# Tuning a nanobody against RecX

A helix-borne arginine stands out at this site on the bacterial regulatory protein RecX, amid leucines, alanines and several acidic side chains. Every structure and outcome here was computed, with binding judged by scoring modelled complexes rather than by measurement.

Target: MSLDTGHDFEIAPGSVPAGLPAVGEVVPEPVLRALALAAERKQVARAVFAQLDRRLQPVARLRDRLQEQGYGDEAIADVLGQLAAKGIHSDRRYAEAFCRDRLLGRAVGRRYLVQKLREKRVDPGLAGEVAAEILDDDTEAELALAAAAARWARLRGANDQRALAKVVRFLIGRGFGPGVAQTAARRTRPAAAADS

Starting nanobody: QVQLQESGGGLVQPGGSLRLSCAASGFVFDILYMRWYRQAPGEEREFVAFIFVSLGLTNYADSVKGRFTISRDNGKNTLYLQMNSLKPEDTAVYFCVARLFSGRKSWGQGTQVTVSS

Modelled complex:
């Protein structure tokens, strides 16, 4: 029963014992355990797709919800692993979508993206890879320059050392590294300030 | 993939103006930023202008600031470079570049701008 549904969905061939027992036969304990796990994997798969139909989620949140629903760690790990292997859902896909969404809304640096992905419990190494892939050094530096220029315009002619510090702090708060922030703020400082 | 085609180059006298166009086609919604570069004969490729597509944030090389304006028409998926007060040192082949969220870059074939009397 549950084996058929699990096979239709995610289970690699041969993941359950052959030779299902006839009605009334004594079932060996290892066979019972394998059948129970196969049934549980099918239920987990249904729960995962119900959650993903609502929204894209990091693997850690899916795992938490499945554990909260009472599913065992082995069934959860197997189902989530199979989805990742088939490219249906993974933390890389989540991280890429997250970074795209944030960059559509505002100018942010790699540190912001990595911090937010870590808050979602995406692996820090993976978060760093995805953020750097999207915002390489040159791209991040250019974005910081553009963001700094826009921020200077909001300061309405203020160009002293206090204003410079405000622009630097603004950029750091947006997740640009301190060196990138300071360079961008100085390079975009209004020309009259450079004479002073 | 994204394909880019530049146009609008030509011969112009010093002090004149040109408007370059870069038409983008394909997966244009995947574009993170666009740039203009230029390359004079025997020289390295030089940055000219940048636009962060979603936010319209721009940046320019010092040599063109105040004279050139980068812009984009989202409805036509076209990048523009308005070049005013042209000088002989602006003579070059101008390339547009699109960088996708995937990290891939697509380059146009370039359009020649010649500024001479």
């Amino acid at each position: 029963m549950s084996l058929d549904t699990g096979h239709d969905f995610e289970i690699a061939p041969g993941s359950v014992p052959a030779g299902l027992p006839a009605v009334g036969e004594v079932v060996p304990e290892p066979v019972l355990r394998a059948l129970a796990l196969a049934a549980e994997r099918k239920q987990v798969a249904r729960a995962v797709f119900a959650q993903l139909d609502r929204r894209l989620q990091p693997v850690a949140r899916l795992r938490d919800r499945l554990q909260e629903q009472g599913y065992g760690d082995e069934a959860i790990a197997d189902v989530l692993g199979q989805l990742a292997a088939k490219g249906i859902h993974s933390d890389r896909r989540y991280a890429e979508a997250f970074c795209r969404d944030r960059l559509l809304g505002r100018a942010v640096g790699r540190r912001y993206l990595v911090q937010k992905l870590r808050e979602k419990r995406v692996d820090p190494g993976l978060a760093g890879e995805v953020a750097a892939e999207i915002l390489d050094d040159d791209t991040e530096a250019e974005l910081a320059l553009a963001a700094a220029a826009a921020r200077w315009a909001r300061l309405r002619g203020a160009n002293d050392q206090r204003a410079l510090a405000k622009v630097v702090r603004f950029l750091i708060g947006r997740g640009f590294g301190p060196g990138v922030a300071q360079t961008a703020a100085r390079r975009t400082r209004p020309a009259a300030a450079a004479d002073s | 993939q994204v394909q880019l085609q530049e146009s609008g180059g030509g011969l112009v006298q010093p002090g004149g103006s040109l408007r370059l166009s870069c038409a983008a086609s394909g997966f244009v919604f995947d574009i993170l930023y666009m740039r203009w570069y230029r390359q004079a004969p025997g020289e390295e490729r030089e940055f000219v202008a940048f636009i962060f597509v979603s936010l319209g944030l721009t940046n320019y090389a010092d040599s063109v600031k105040g004279r050139f304006t980068i812009s984009r028409d989202n409805g036509k998926n076209t990048l523009y470079l308005q070049m005013n007060s042209l000088k002989p040192e602006d003579t070059a082949v101008y390339f547009c570049v699109a960088r996708l969220f995937s990290g891939r870059k697509s380059w146009g074939q370039g359009t020649q701008v010649t500024v001479s009397s």

Numbering is sequential along each chain, with no antibody scheme. Mutations always refer to the nanobody, and each round started from the running best.

## Round 1: N59E and G103R

N59 in CDR2 grazed the target's E142 and L145, while G103 in CDR3 brushed its E133. Predicted affinity fell sharply, and the complex could not be modelled reliably. A new acid may have repelled E142, though losing the flexible glycine could also have mattered.

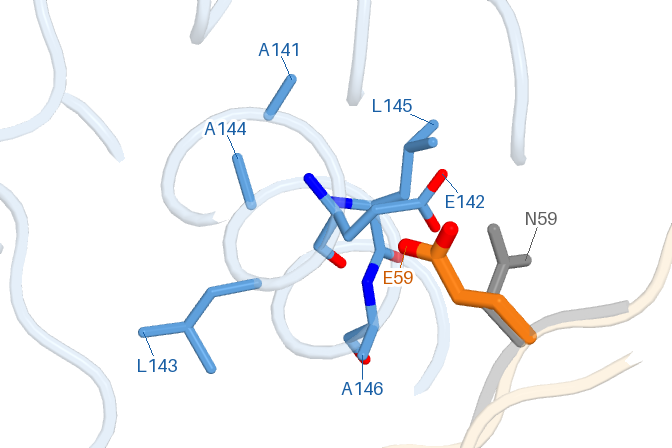
N59E near target E142 and L145, overlaid on the earlier pose, with the old side chain gray, the new one orange and target residues blue. Only one of the repeated predictions is pictured each time, with dashes for its possible hydrogen bonds; the discussion ignores those that don't recur across predictions.

## Round 2: F29W and R35L

In CDR1, F29 made a backbone hydrogen bond to target R100, and R35 lay against target E142. Predicted binding was much weaker, with no dependable pose. Leucine may have deprived E142 of a polar partner.

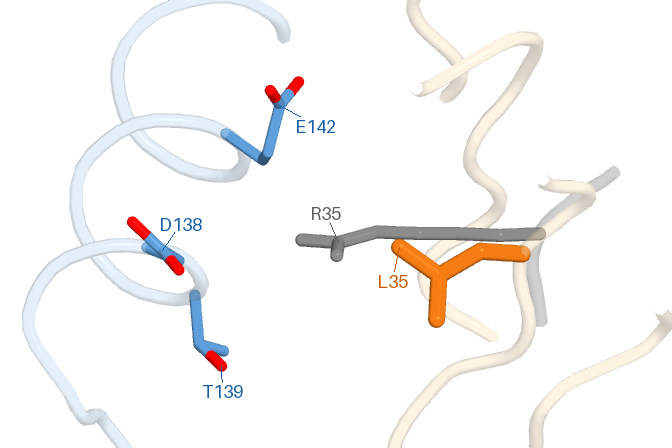
R35L with target D138, T139 and E142.

## Round 3: F29V and L57T

These mutations changed the R100-binding F29 and CDR2's L57, which rested on target A146. The variant was inferior by the score, and its placement was uncertain. Smaller side chains perhaps supported the loops less well.

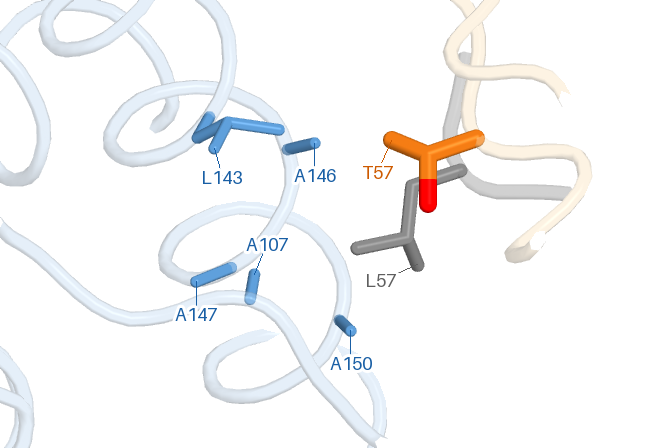
L57T with target L143, A146 and A147.

## Round 4: T58D

T58 in CDR2 only skimmed target A146. Predicted affinity fell, and no trustworthy pose emerged. A carboxylate plausibly suited this nonpolar neighbourhood poorly.

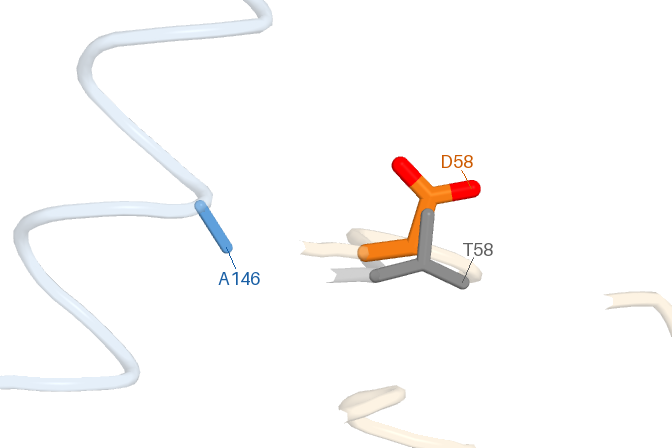
T58D with target A146.

## Round 5: Y33G and F101L

Y33 in CDR1 leaned on target T139, and F101 in CDR3 covered target R100 and L103. The pair was far inferior by the score and left the binding mode unresolved. Removing both rings probably sacrificed buried surface, though either mutation could have been responsible.

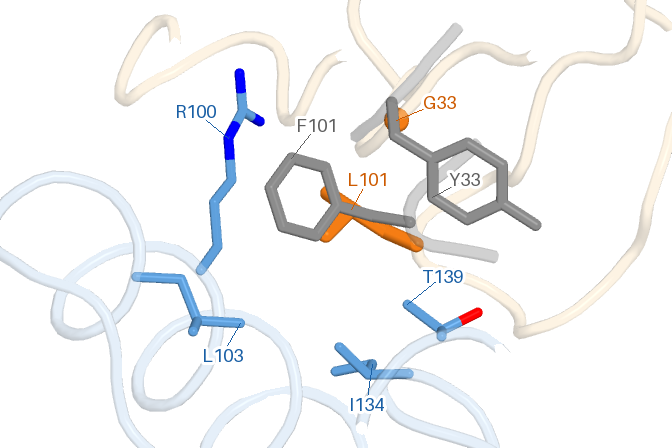
F101L and Y33G with target R100, L103 and T139.

## Round 6: D30N

D30 in CDR1 formed a salt bridge with target R100. Predicted affinity was essentially unchanged, and D30 stayed. The asparagine hydrogen-bonded to R100, suggesting that a neutral polar partner could stand in for the charge.

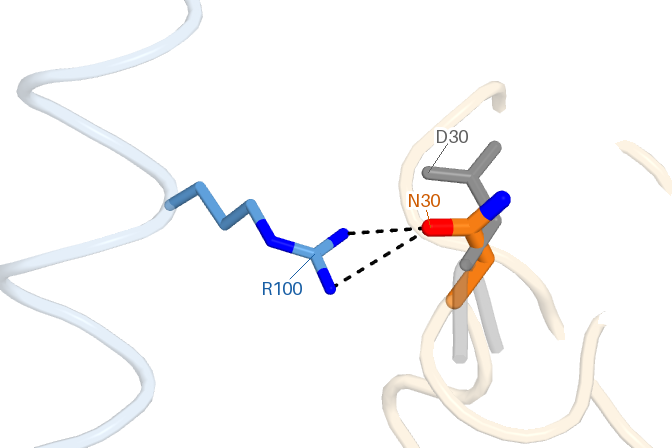
D30N with target R100.

## Round 7: L32H

L32 in CDR1 made light contact with target I134 and T139. Predicted binding was weaker, and the pose was doubtful. Those faint contacts explained little, although a polar ring may have unsettled the loop.

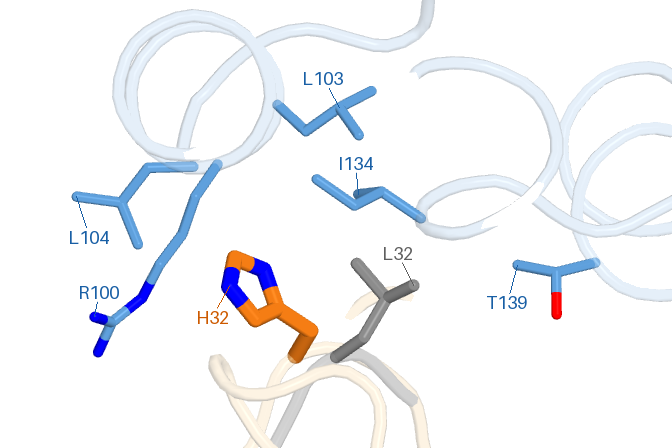
L32H with target L103, I134 and T139.

## Round 8: F29W, D30E and S54A

F29 and D30 both held target R100. S54 in CDR2 hydrogen-bonded to the backbone of target L103 and sat against L104. Predicted affinity rose, making this the running best.

W29 kept the backbone bond and E30 the salt bridge, while A54 gave up its hydrogen bond but stayed against L104. Alanine may have suited that leucine better, but no mutation was isolated. Since tryptophan was tolerated here, R35L became the likelier culprit in round 2.

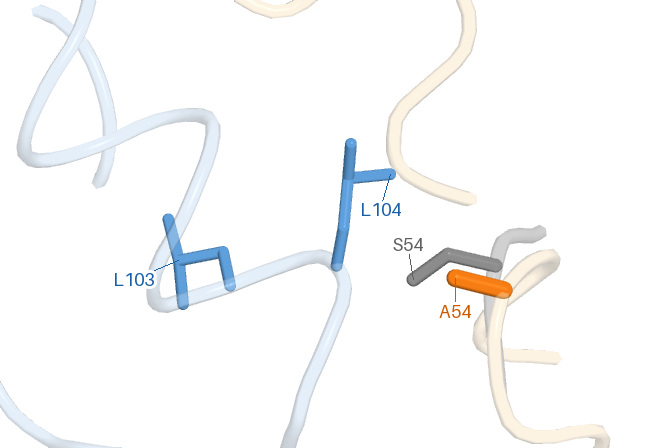
S54A with target L103 and L104.

## Round 9: T58S

T58 now lay at the fringe of target A146 and A149. Serine proved superior by the score and was carried forward.

It made the same light contacts, while the nanobody's R99 lost a hydrogen bond to target T139, so the contacts did not explain the gain. Alongside T58D, the result suggested a preference for a small, uncharged residue.

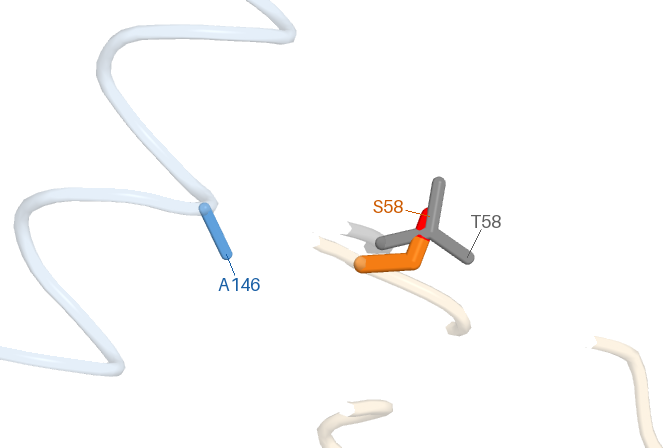
T58S with target A146.

## Round 10: R35L, L55F and S102H

R35 by now had a salt bridge to target E142. L55 in CDR2 lay along the target's G105, R106 and A107, and S102 in CDR3 grazed its E133. Predicted affinity fell steeply, without a credible pose. Leucine at 35 again offered E142 nothing polar, but the two added rings might also have interfered.

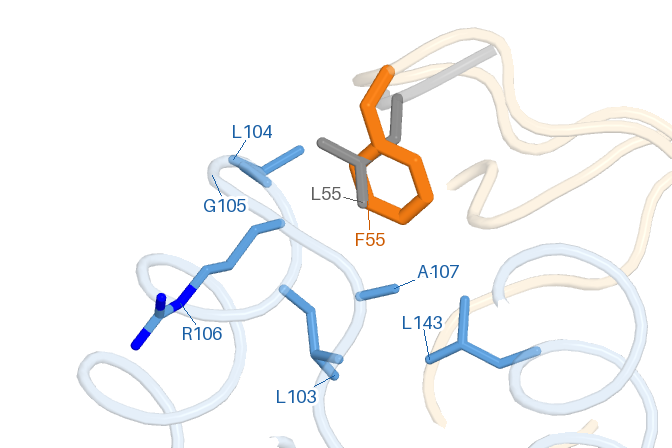
L55F with target G105, R106 and A107.

## Round 11: Y33V and R35Y

Y33 rested on target T139, and R35 paired with target E142. Predicted binding was much stronger, and both mutations joined the running best.

Y35 lay against E142 and hydrogen-bonded to it, while V33 only brushed T139. The nanobody's F52 gained contact with T139 and E142, and its R99 recovered the bond to T139. Shrinking residue 33 may have let these neighbours settle closer while tyrosine kept E142 partnered, but the two effects were not separated.

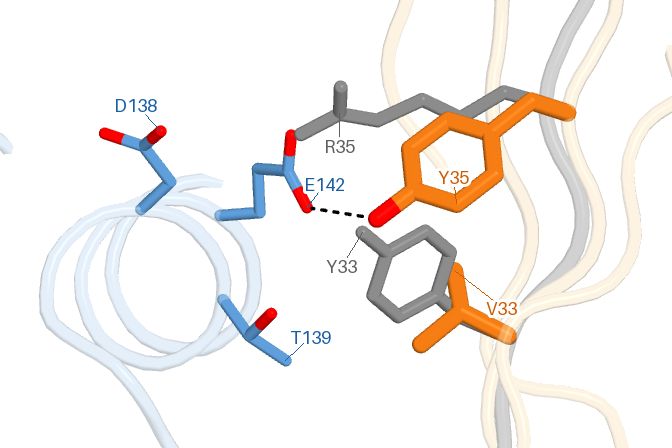
R35Y and Y33V with target D138, T139 and E142.

## Round 12: F50I and L55Y

F50 in CDR2 covered target E142 and A146, and L55 followed the target's G105 to A107. Predicted affinity fell.

I50 kept E142 but lost A146, which the nanobody's F52 and L57 picked up. Y55 left G105, reached target L143 and hydrogen-bonded to the backbone of target L103. The new bond apparently could not offset a poorer fit at one or both positions.

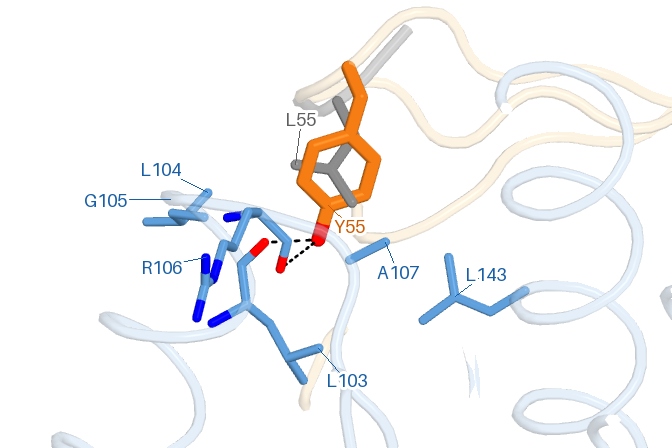
L55Y with target L103, R106, A107 and L143.

## Round 13: F52E and G103S

F52 in CDR2 spanned target T139, E142 and L143, while the nanobody's G103 lightly met target E133. This variant was far inferior by the score and could not be placed with confidence. Burying an acid beside E142 was the likely problem, though the serine was not tested alone.

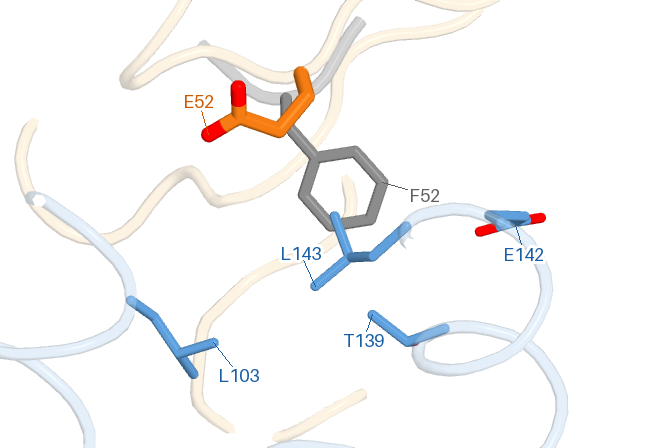
F52E with target T139, E142 and L143.

## Round 14: E30Y, V33T and F52Y

E30 formed the salt bridge to target R100, V33 brushed target T139, and F52 covered T139, E142 and L143. Predicted binding was weaker.

Y30 merely lay against R100, and T33 remained peripheral. Y52 hydrogen-bonded to the target backbone at L103 and R106 and kept L143, but left T139 and E142. That shift, or the lost salt bridge, may have outweighed the new bonds.

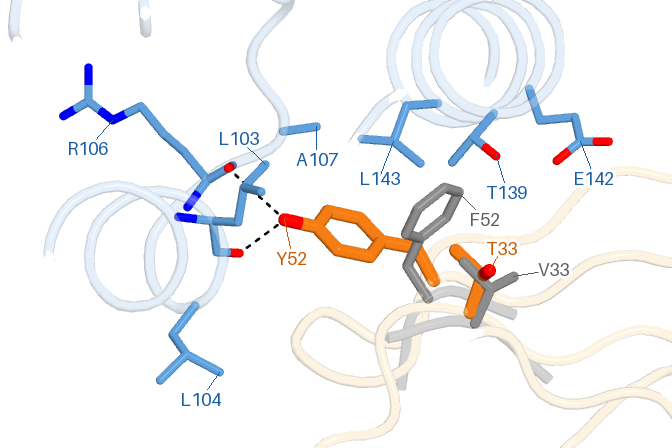
F52Y and V33T with target L103, R106, T139 and L143.

## Round 15: E30Q and F52Q

Amides replaced E30, the partner of target R100, and F52, the ring over target T139, E142 and L143. Predicted affinity fell.

Q30 hardly reached R100, unlike the hydrogen-bonded N30 of round 6. Q52 kept L143 and bonded to the backbone of target L103, while the nanobody's Y35 abandoned E142 for a hydrogen bond to T139. The phenyl ring may have helped hold its neighbours in position.

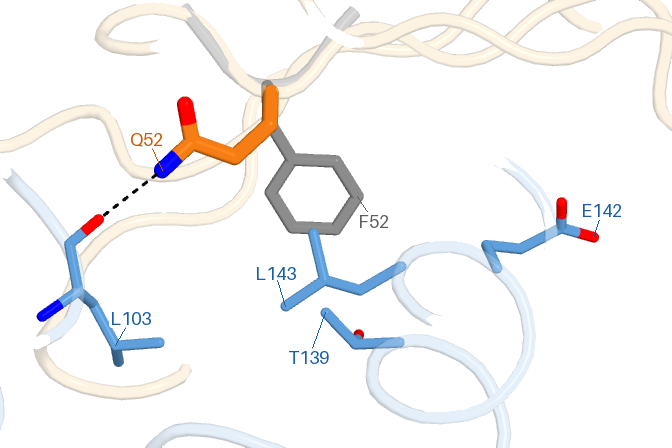
F52Q with target L103, T139, E142 and L143.

## Round 16: L57D, S102D and G103D

L57 rested on target A147, and the nanobody's S102 and G103 skirted target E133. Predicted binding was far weaker, with no reliable pose. Aspartate probably suited neither surface, facing a nonpolar patch at 57 and a like charge in CDR3.

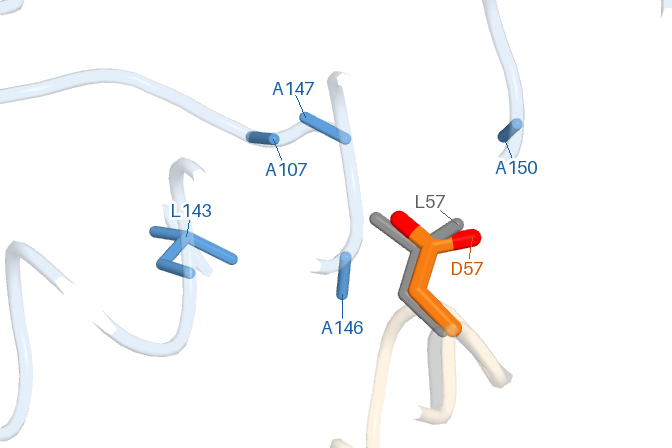
L57D overlaid on the earlier pose, with target L143, A146, A147 and A150.

## Round 17: E30P, L55F and L57I

E30 paired with target R100, L55 lined the target's G105 to A107, and L57 met its A147. Predicted affinity fell a long way.

P30 touched R100 without a salt bridge, F55 traded G105 for target L143, and I57 contacted both A146 and A147. Proline may have strained CDR1 as well as removing the charge. Every variant with a ring at 55 had also lost ground, though always alongside other mutations.

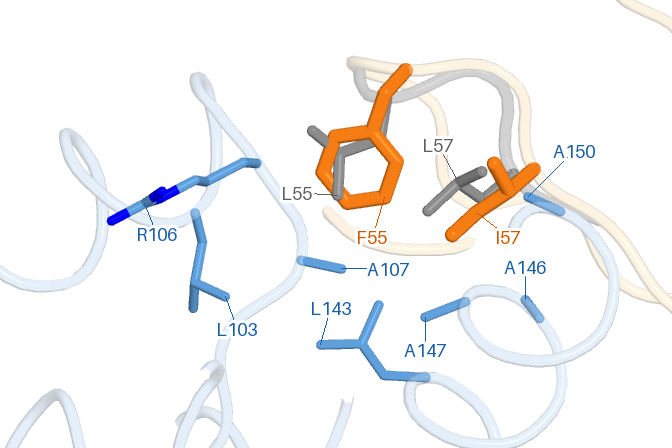
L55F and L57I with target R106, A107, L143, A146 and A147.

## Round 18: R99Y and F101M

R99 in CDR3 formed a salt bridge with target D136 and hydrogen-bonded to target T139 and the backbone of E133 and I134. F101 lay against target R100 and L104. The variant was far inferior by the score, and its pose was unresolved. Tyrosine was unlikely to reproduce arginine's charged, branching network, and losing the F101 ring may have added to the cost.

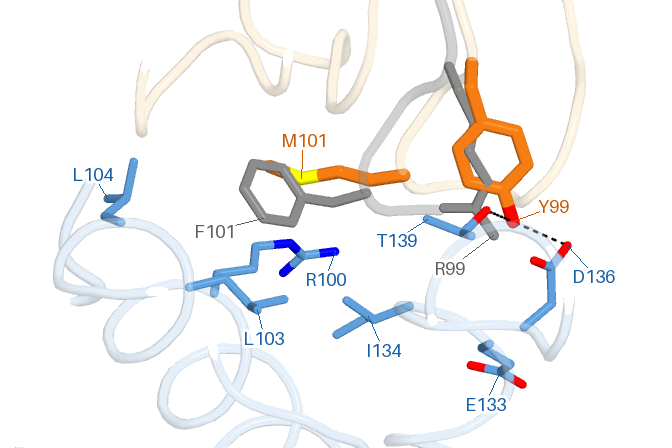
R99Y and F101M with target R100, L104, E133, I134, D136 and T139.

## The overall best

The round 11 design finished on top, carrying F29W, D30E, Y33V, R35Y, S54A and T58S. Its modelled interface was confident, and its predicted binding was much stronger than the starting nanobody's.

Final sequence: QVQLQESGGGLVQPGGSLRLSCAASGFVWEILVMYWYRQAPGEEREFVAFIFVALGLSNYADSVKGRFTISRDNGKNTLYLQMNSLKPEDTAVYFCVARLFSGRKSWGQGTQVTVSS

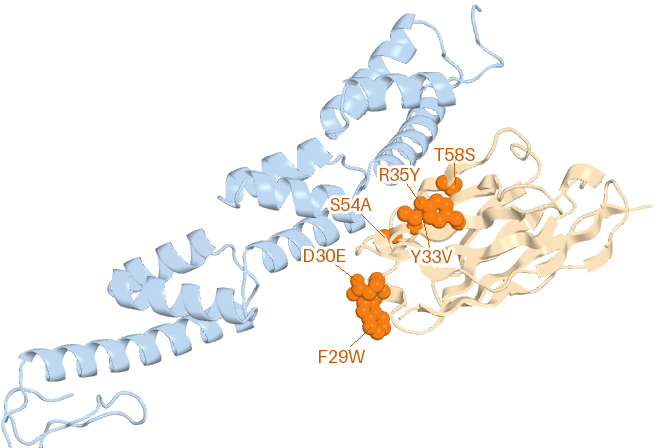
The final complex, with RecX pale blue, the nanobody pale orange and side chains that differ from the start as orange spheres.

## What this target wants

The predictions favored specific polar partners for the target's charges. These were arginine at nanobody position 99 for D136 and the nearby backbone, an acid at 30 for R100, and tyrosine at 35, together with valine at 33, for E142. Asparagine also served at 30 in the starting design, and W29 reached R100 through a backbone bond.

Elsewhere they favored nonpolar cover. The nanobody's F50 and F52 lay over the target helix bearing E142 and L143, and its F101 met R100 and L104. Alanine at 54 faced L104, leucines at 55 and 57 met the G105 to A107 stretch and A147, and a small serine suited the edge at 58.

They disfavored new acids near the target's E133, E142 or alanine patch, leucine at 35, polar replacements at 52 and rings at 55, although most of that evidence came from combined mutations. Extra hydrogen bonds to the target backbone did not ensure stronger predicted binding when existing contacts were lost.